# Tuning a minibinder against MhqR

The target is MhqR from Ferrimicrobium, a helix-turn-helix transcriptional regulator.

Target sequence: MQECASSKVKTATLGAFRSLLGAHARLLWQLDLELNASHGLSFADFEVLLHLYSAEGGELRLSELAELALVSRSALSRRIDSLVGQGWVSRRSCPTDRRGTFAVLTETGRMKVDESVVTHDAVLTRMLSKRLGDEDLGTLQKMLDEVVDRE

The starting design is a 92-residue minibinder: GPFDYLEEGLKLYKKMKDAKDADDALYIYYEMLLTRHEFNRVEAERAEEEEEHHHHHTEEEEEEIRITYAIEDLLEAILPAISKRLMEILDQ

Structure prediction before any mutation:
Amino acid sequence: MQECASSKVKTATLGAFRSLLGAHARLLWQLDLELNASHGLSFADFEVLLHLYSAEGGELRLSELAELALVSRSALSRRIDSLVGQGWVSRRSCPTDRRGTFAVLTETGRMKVDESVVTHDAVLTRMLSKRLGDEDLGTLQKMLDEVVDRE
Amino acid sequence: GPFDYLEEGLKLYKKMKDAKDADDALYIYYEMLLTRHEFNRVEAERAEEEEEHHHHHTEEEEEEIRITYAIEDLLEAILPAISKRLMEILDQ
Repeated sequence: MQECASSKVKTATLGAFRSLLGAHARLLWQLDLELNASHGLSFADFEVLLHLYSAEGGELRLSELAELALVSRSALSRRIDSLVGQGWVSRRSCPTDRRGTFAVLTETGRMKVDESVVTHDAVLTRMLSKRLGDEDLGTLQKMLDEVVDRE
Repeated sequence: GPFDYLEEGLKLYKKMKDAKDADDALYIYYEMLLTRHEFNRVEAERAEEEEEHHHHHTEEEEEEIRITYAIEDLLEAILPAISKRLMEILDQ
């Protein structure tokens, strides 16, 4: 039980956890705010479009996209309906598998991602790159990867 | 059921409105993220089970699905409201 041997160890652990939560909350808030203001996108909308943009062929099964976006399939389906209404995404059905519905990034949707990525990257540069520097970012990535990687 | 998650989300929203301490606010934000995550996990497991045993829904089952979607939408709306108050507290 060595990790529970000292209150200073527990204090440092709680402090790191709170800092991670605060950074996560501030980044998401700022991304959502600026993507909305400049492009009429929530961050959640942008993430869906970006996943499609990065996917081979510009398309993903709805089940895969829901997993990547960490949302339920029903929540994703409703978001996809909104993006279809905007003309950025279309649905494509697999004729032999009803569960094989794909979300497909349209050409207009691709252009929307191209515009929006500029804002997204500017936020990350301002909030991370300019505050931390490249060496500190590399160190941060390595430390966080140790937590993310269970190996 | 799904109403338990909505009750928890609404409780967390009320706590966040009254939060005055950044540490408490951050934990409320975390609890909301967990509540949404658990709801999504439970609903994904339920949907997978339905695919294995039942493909056709009764009228009652269709109503339950519509209610679950509505709860899902409300949970999704609560998080931005919590986040807005959190930013106000962190900016103090």

The target's site has two parts: a helix running from Arg18 through Trp29, and a loop and helix around Val71 to Arg78. The binder meets them with its second and third helices. All structures and binding outcomes here are computed, not measured.

## 1. N40L+A47E+Y69S

Modeling suggests that with N40L+A47E+Y69S the binder gains affinity. On helix 2, Leu40 packs on target Val71, which Asn40 only grazed. Glu47 reaches where alanine could not, hydrogen bonding to the target's Arg73 backbone and Ser74. On helix 3, Ser69 gives up tyrosine's packing on target Ser74, and binder Glu72 and Glu76 lose polar contacts. Glu47 is a plausible source of the gain, though it isn't tested alone. All three mutations carry forward.

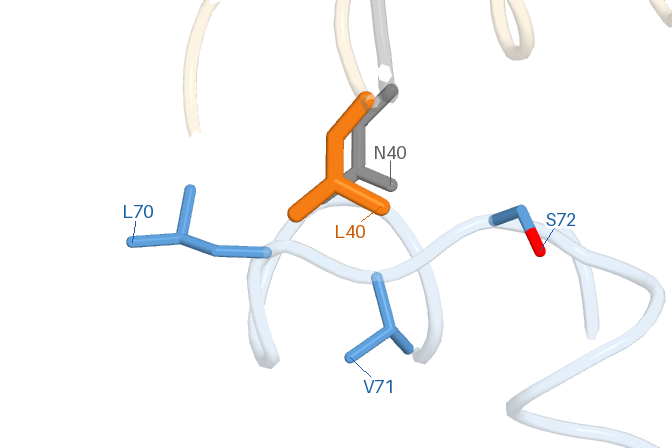
N40L near target Leu70, Val71 and Ser72, with the old side chain gray, the new one orange and target residues blue. Throughout, dashed lines are the polar contacts of just the one model drawn; the description keeps to bonds found in a majority of the models.

## 2. L40N+L79Y

Against the best design so far, the L40N+L79Y variant's predicted hold is firmer. The restored Asn40 packs on target Leu70 and Val71 and hydrogen bonds to the Leu70 backbone, which a leucine side chain cannot do. Position 79, on helix 3, makes no lasting contact as either residue. Binder Leu33 also picks up target His24, and Glu76 regains its salt bridge to target Arg79. Both mutations stay.

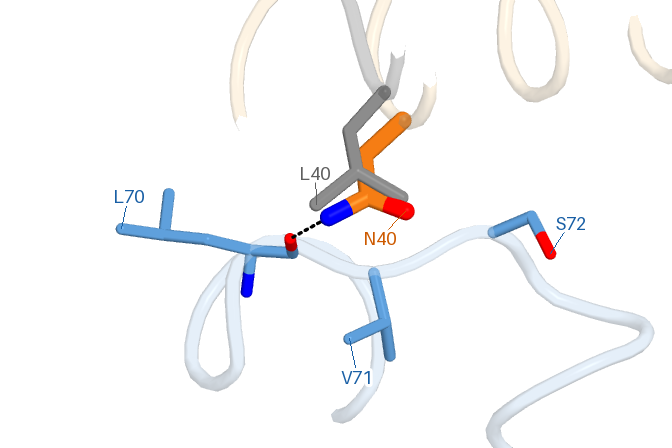
L40N beside target Leu70, Val71 and Ser72.

## 3. L26N+E47K+D91E

If L26N+E47K+D91E is introduced, binding is predicted to weaken sharply, with no reliable docked arrangement left. Binder Leu26 had packed on target Arg18, Leu21 and Gly22, Glu47 had bonded to Arg73 and Ser74, and Asp91 had paired with Arg26. Losing a hydrophobic anchor could hurt, as could putting lysine beside an arginine. The variant is dropped.

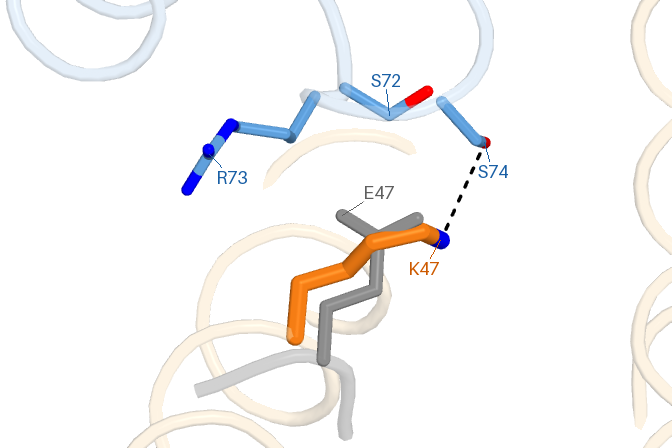
E47K with target Ser72, Arg73 and Ser74.

## 4. L34I+E72N

Honestly, the L34I+E72N mutant looks like a wash in the predictions. Position 34, on helix 2, stays out of the interface. Asn72 still packs on target Arg78 but loses glutamate's salt bridge to it and the hydrogen bond to Ser72. Binder Asn40 also loses its bond to target Leu70. These polar contacts seem dispensable here, but neither mutation is kept.

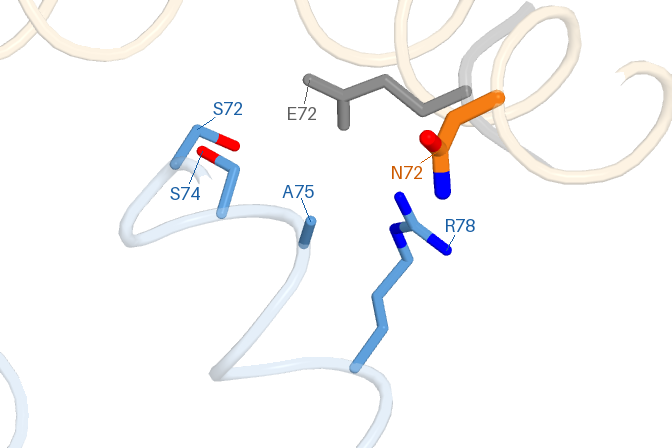
E72N among target Ser72, Ser74, Ala75 and Arg78.

## 5. D23N+N40L

Modeling suggests that D23N+N40L costs the binder affinity. Asn23, on helix 2, still packs on target Arg18 but cannot form aspartate's salt bridge. Leu40 packs on target Val71 and Ser72, without the bond to Leu70. Together with variant 2, this hints that asparagine suits position 40 better, although the lost charge may contribute too. Both mutations are discarded.

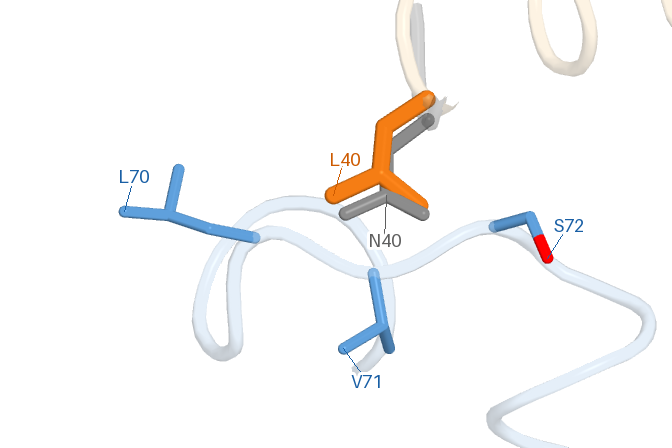
N40L against target Leu70, Val71 and Ser72.

## 6. E72N+E76D

Next to the best design so far, the E72N+E76D variant's computed hold is neither firmer nor looser. Asn72 again keeps only its packing on target Arg78, and the shorter Asp76 no longer reaches Arg79. Binder Asn40 and Ser69 lose hydrogen bonds too. Exposed salt bridges often contribute little because water competes for the charges, which may explain the tolerance. Nothing carries forward.

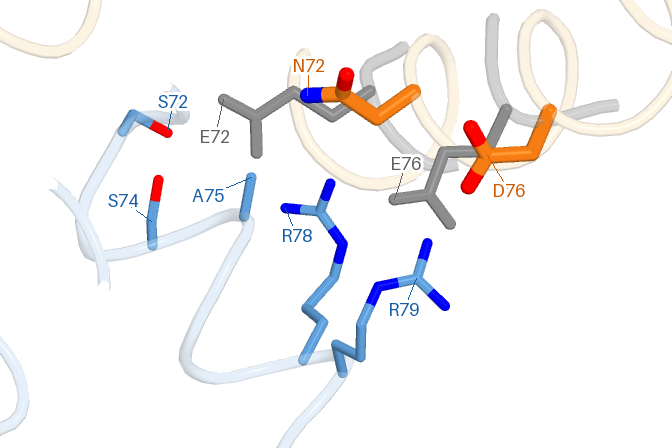
E72N and E76D with target Ser72, Ser74, Ala75, Arg78 and Arg79.

## 7. D23N+E43L+E72F+D91L

With D23N+E43L+E72F+D91L, binding is expected to weaken greatly, and no trustworthy complex emerges. Binder Asp23, Glu72 and Asp91 had paired with target Arg18, Arg78 and Arg26, respectively, while Glu43 only brushed Ser72. Removing four acids at once may be too much against such an arginine-rich surface. The set is rejected.

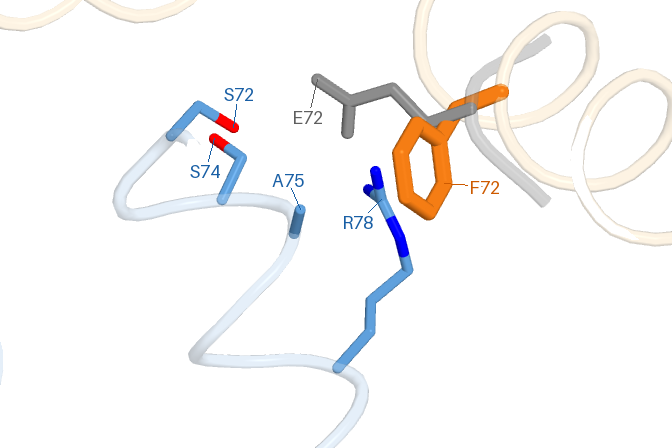
E72F near target Ser72, Ser74, Ala75 and Arg78.

## 8. D23N+H57P+S69L+P80K

The D23N+H57P+S69L+P80K mutant looks like an improvement in the model. Ser69 had offered just a hydrogen bond to target Arg78. Leu69 packs on Ser74, Ala75 and Arg78, and bonds to Arg78 through its own backbone. Asn23 trades the salt bridge with target Arg18 for a hydrogen bond. Pro57 sits in a loop away from the target, and Lys80 only skims target Trp29 and Asp32.

Leucine's wider packing is a likely contributor, though replacing a proline within helix 3 may also steady the binder. Binder Glu72 and Glu76 lose polar contacts, yet all four mutations are adopted.

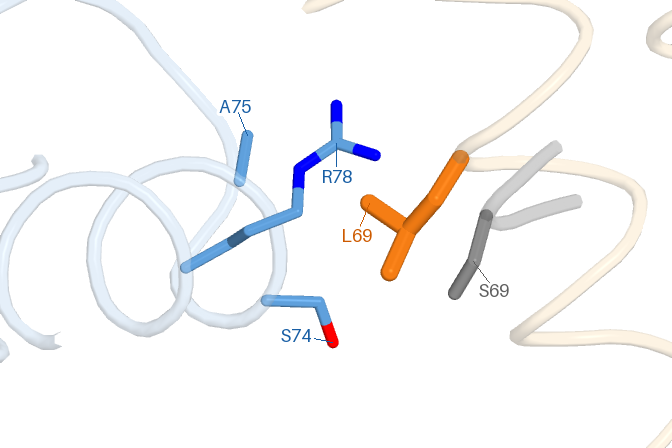
S69L with target Ser74, Ala75 and Arg78.

## 9. Y30G+A44I

Modeling suggests that Y30G+A44I raises affinity. Both mutations lie on helix 2. Ile44 packs on target Val71, a natural hydrophobic partner, where alanine only grazed Ser72. Gly30 gives up tyrosine's packing on target Phe17 and Leu21. Nearby, binder Glu47 shifts its packing onto target Ser72 and Arg73, and Asn40 loses its bond to Leu70. Ile44 offers the easier explanation, since the contacts show no benefit from glycine. This becomes the best design so far.

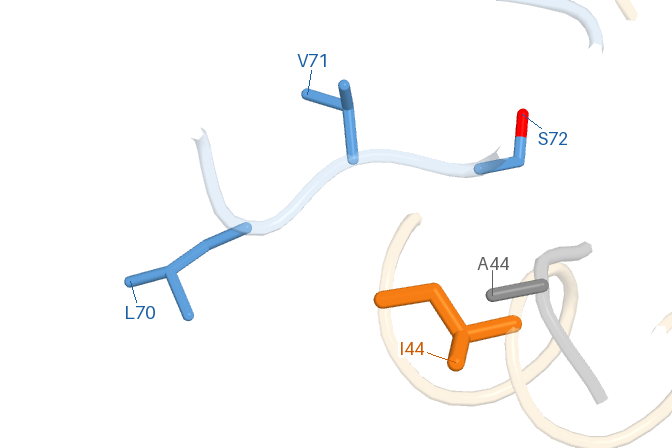
A44I beside target Leu70, Val71 and Ser72.

## 10. E43K+K84F

Compared with the best design so far, the E43K+K84F variant's predicted grip is looser. Lys43 gains packing and a hydrogen bond with target Ser72, and Phe84, on helix 3, packs on Trp29 as lysine did. Binder Glu72 loses its salt bridge to target Arg78, but that loss was tolerated earlier. The contacts don't explain the decline well, though extra positive charge near the target's arginines might. Neither mutation stays.

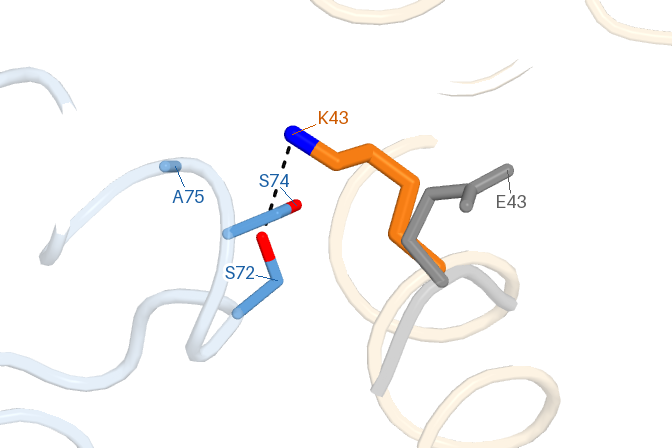
E43K near target Ser72, Ser74 and Ala75.

## 11. L69T+L90Q

If L69T+L90Q goes in, modeled binding weakens substantially. Thr69 keeps packing and a hydrogen bond with target Arg78 but loses Ser74 and Ala75. Gln90, at the end of helix 3, packs on target Trp29 instead of holding Arg26 as leucine did. The binder shifts, and its Leu26 leaves target Arg18 and Leu21 for Ala25 and Arg26. One or both replaced leucines probably help seat the binder, and both are retained.

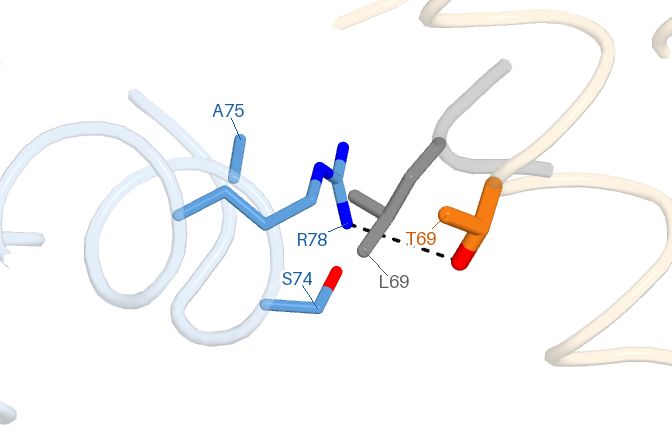
L69T with target Ser74, Ala75 and Arg78.

## 12. I44V+D73I

The I44V+D73I mutant looks like a step backward in the predictions. The shorter Val44 packs on target Ser72 rather than Val71. On helix 3, Ile73 touches target Arg78 without aspartate's salt bridge, and Leu69 loses its backbone bond to that arginine. Either lost reach or lost charge could be responsible. The variant is set aside.

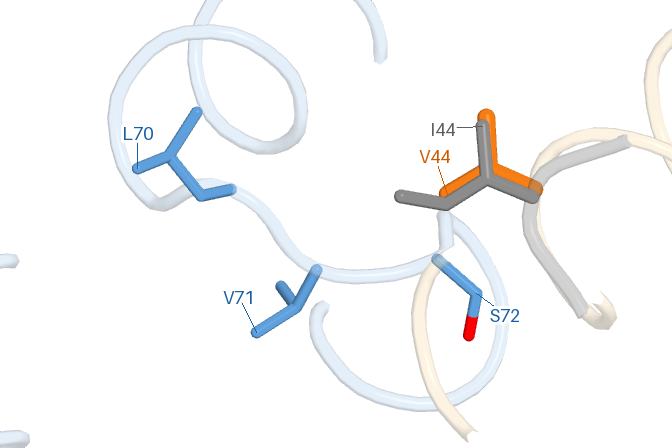
I44V near target Leu70, Val71 and Ser72.

## 13. Y29H+L69N+E72V+M87D

Modeling suggests that with Y29H+L69N+E72V+M87D the binder loses a great deal of affinity and has no dependable placement. Binder Tyr29 had covered target Leu21, His24 and Ala25, while Met87 had packed on Ala25, Arg26 and Trp29. Leu69 and Glu72 had both engaged target Arg78. Making three packing residues smaller or more polar plausibly undermines both parts of the site. None of these is kept.

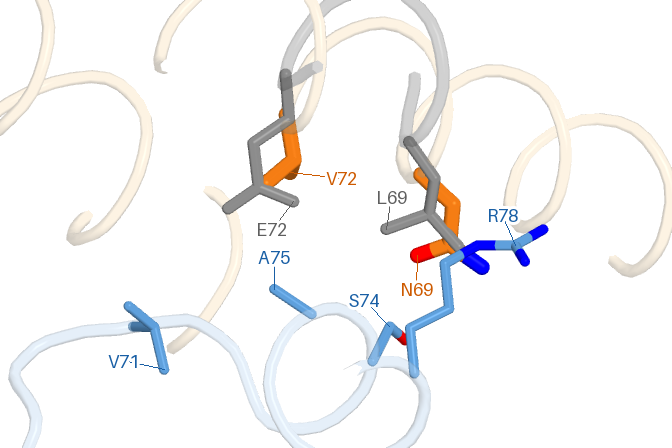
L69N and E72V with target Val71, Ser74, Ala75 and Arg78.

## 14. I44H+E47D+E72D+K84R

Judged against the best design so far, the I44H+E47D+E72D+K84R variant's computed hold is looser. His44 leaves target Val71 for Glu67. Asp47 keeps the bond to the target's Arg73 backbone but loses those to Ser74. Asp72 no longer pairs with target Arg78, while Arg84 still packs on Trp29. Both acids keep their charge, so reach and fit are the likelier problems. The set is dropped.

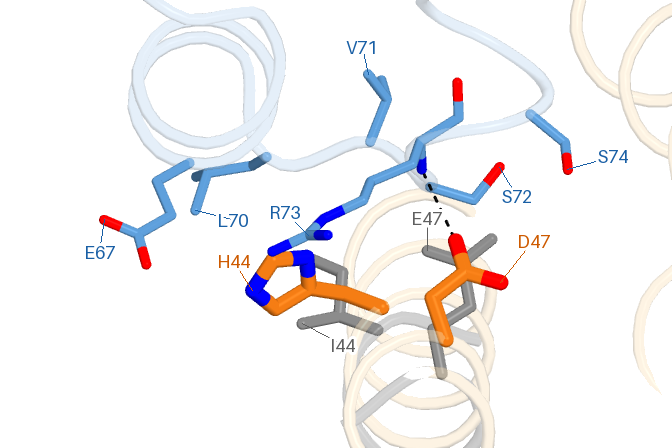
E47D and I44H along target Glu67, Leu70, Val71, Ser72, Arg73 and Ser74.

## 15. L33I+K84F

With L33I+K84F, binding is expected to stay about the same. Ile33, on helix 2, only brushes target His24, where leucine packed, and Phe84 preserves the Trp29 contact. Phenylalanine's apparent tolerance here points toward E43K as the problem in variant 10. Neither mutation is adopted.

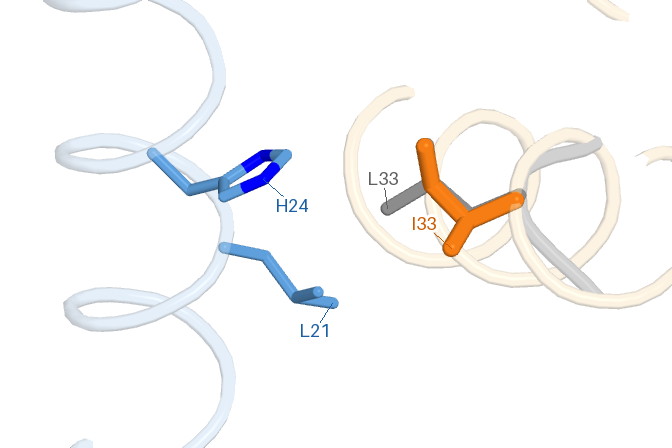
L33I beside target Leu21 and His24.

## What this target wants

The best design overall is variant 9, predicted to bind far better than the start, with a confidently modeled interface. It carries D23N+Y30G+A44I+A47E+H57P+S69L+L79Y+P80K.

Final sequence: GPFDYLEEGLKLYKKMKDAKDANDALYIYGEMLLTRHEFNRVEIEREEEEEEHHHHPTEEEEEEIRITLAIEDLLEAIYKAISKRLMEILDQ

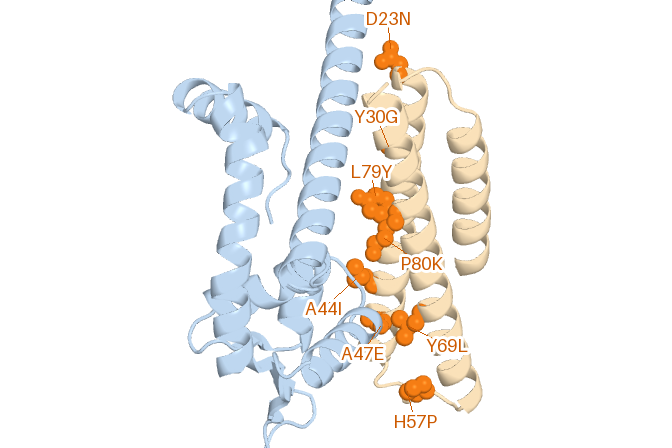
The final complex, with the target pale blue, the binder pale orange and side chains that differ from the start as orange spheres.

The predictions favor hydrophobic packing on both parts of the site, although mutations always came in groups, so individual roles are inferred. Binder Leu26, Tyr29, Met87 and Leu90 cover the target helix from Arg18 to Trp29. Ile44 reaches target Val71, with Asn40 alongside, and Leu69 lies across Ser74, Ala75 and Arg78.

They also favor well-placed acids: binder Glu47, long enough to bond with both target Arg73 and Ser74, plus Glu51, Asp73 and Asp91 facing Arg73, Arg78 and Arg26. Binder positions 23 and 72 can take asparagine, and 33, 76 and 84 show some latitude.

What the predictions discourage is shrinking the hydrophobic anchors or making them polar, shortening Glu47, stripping several acids at once, or placing lysine at binder position 43 or 47 near the target's arginines.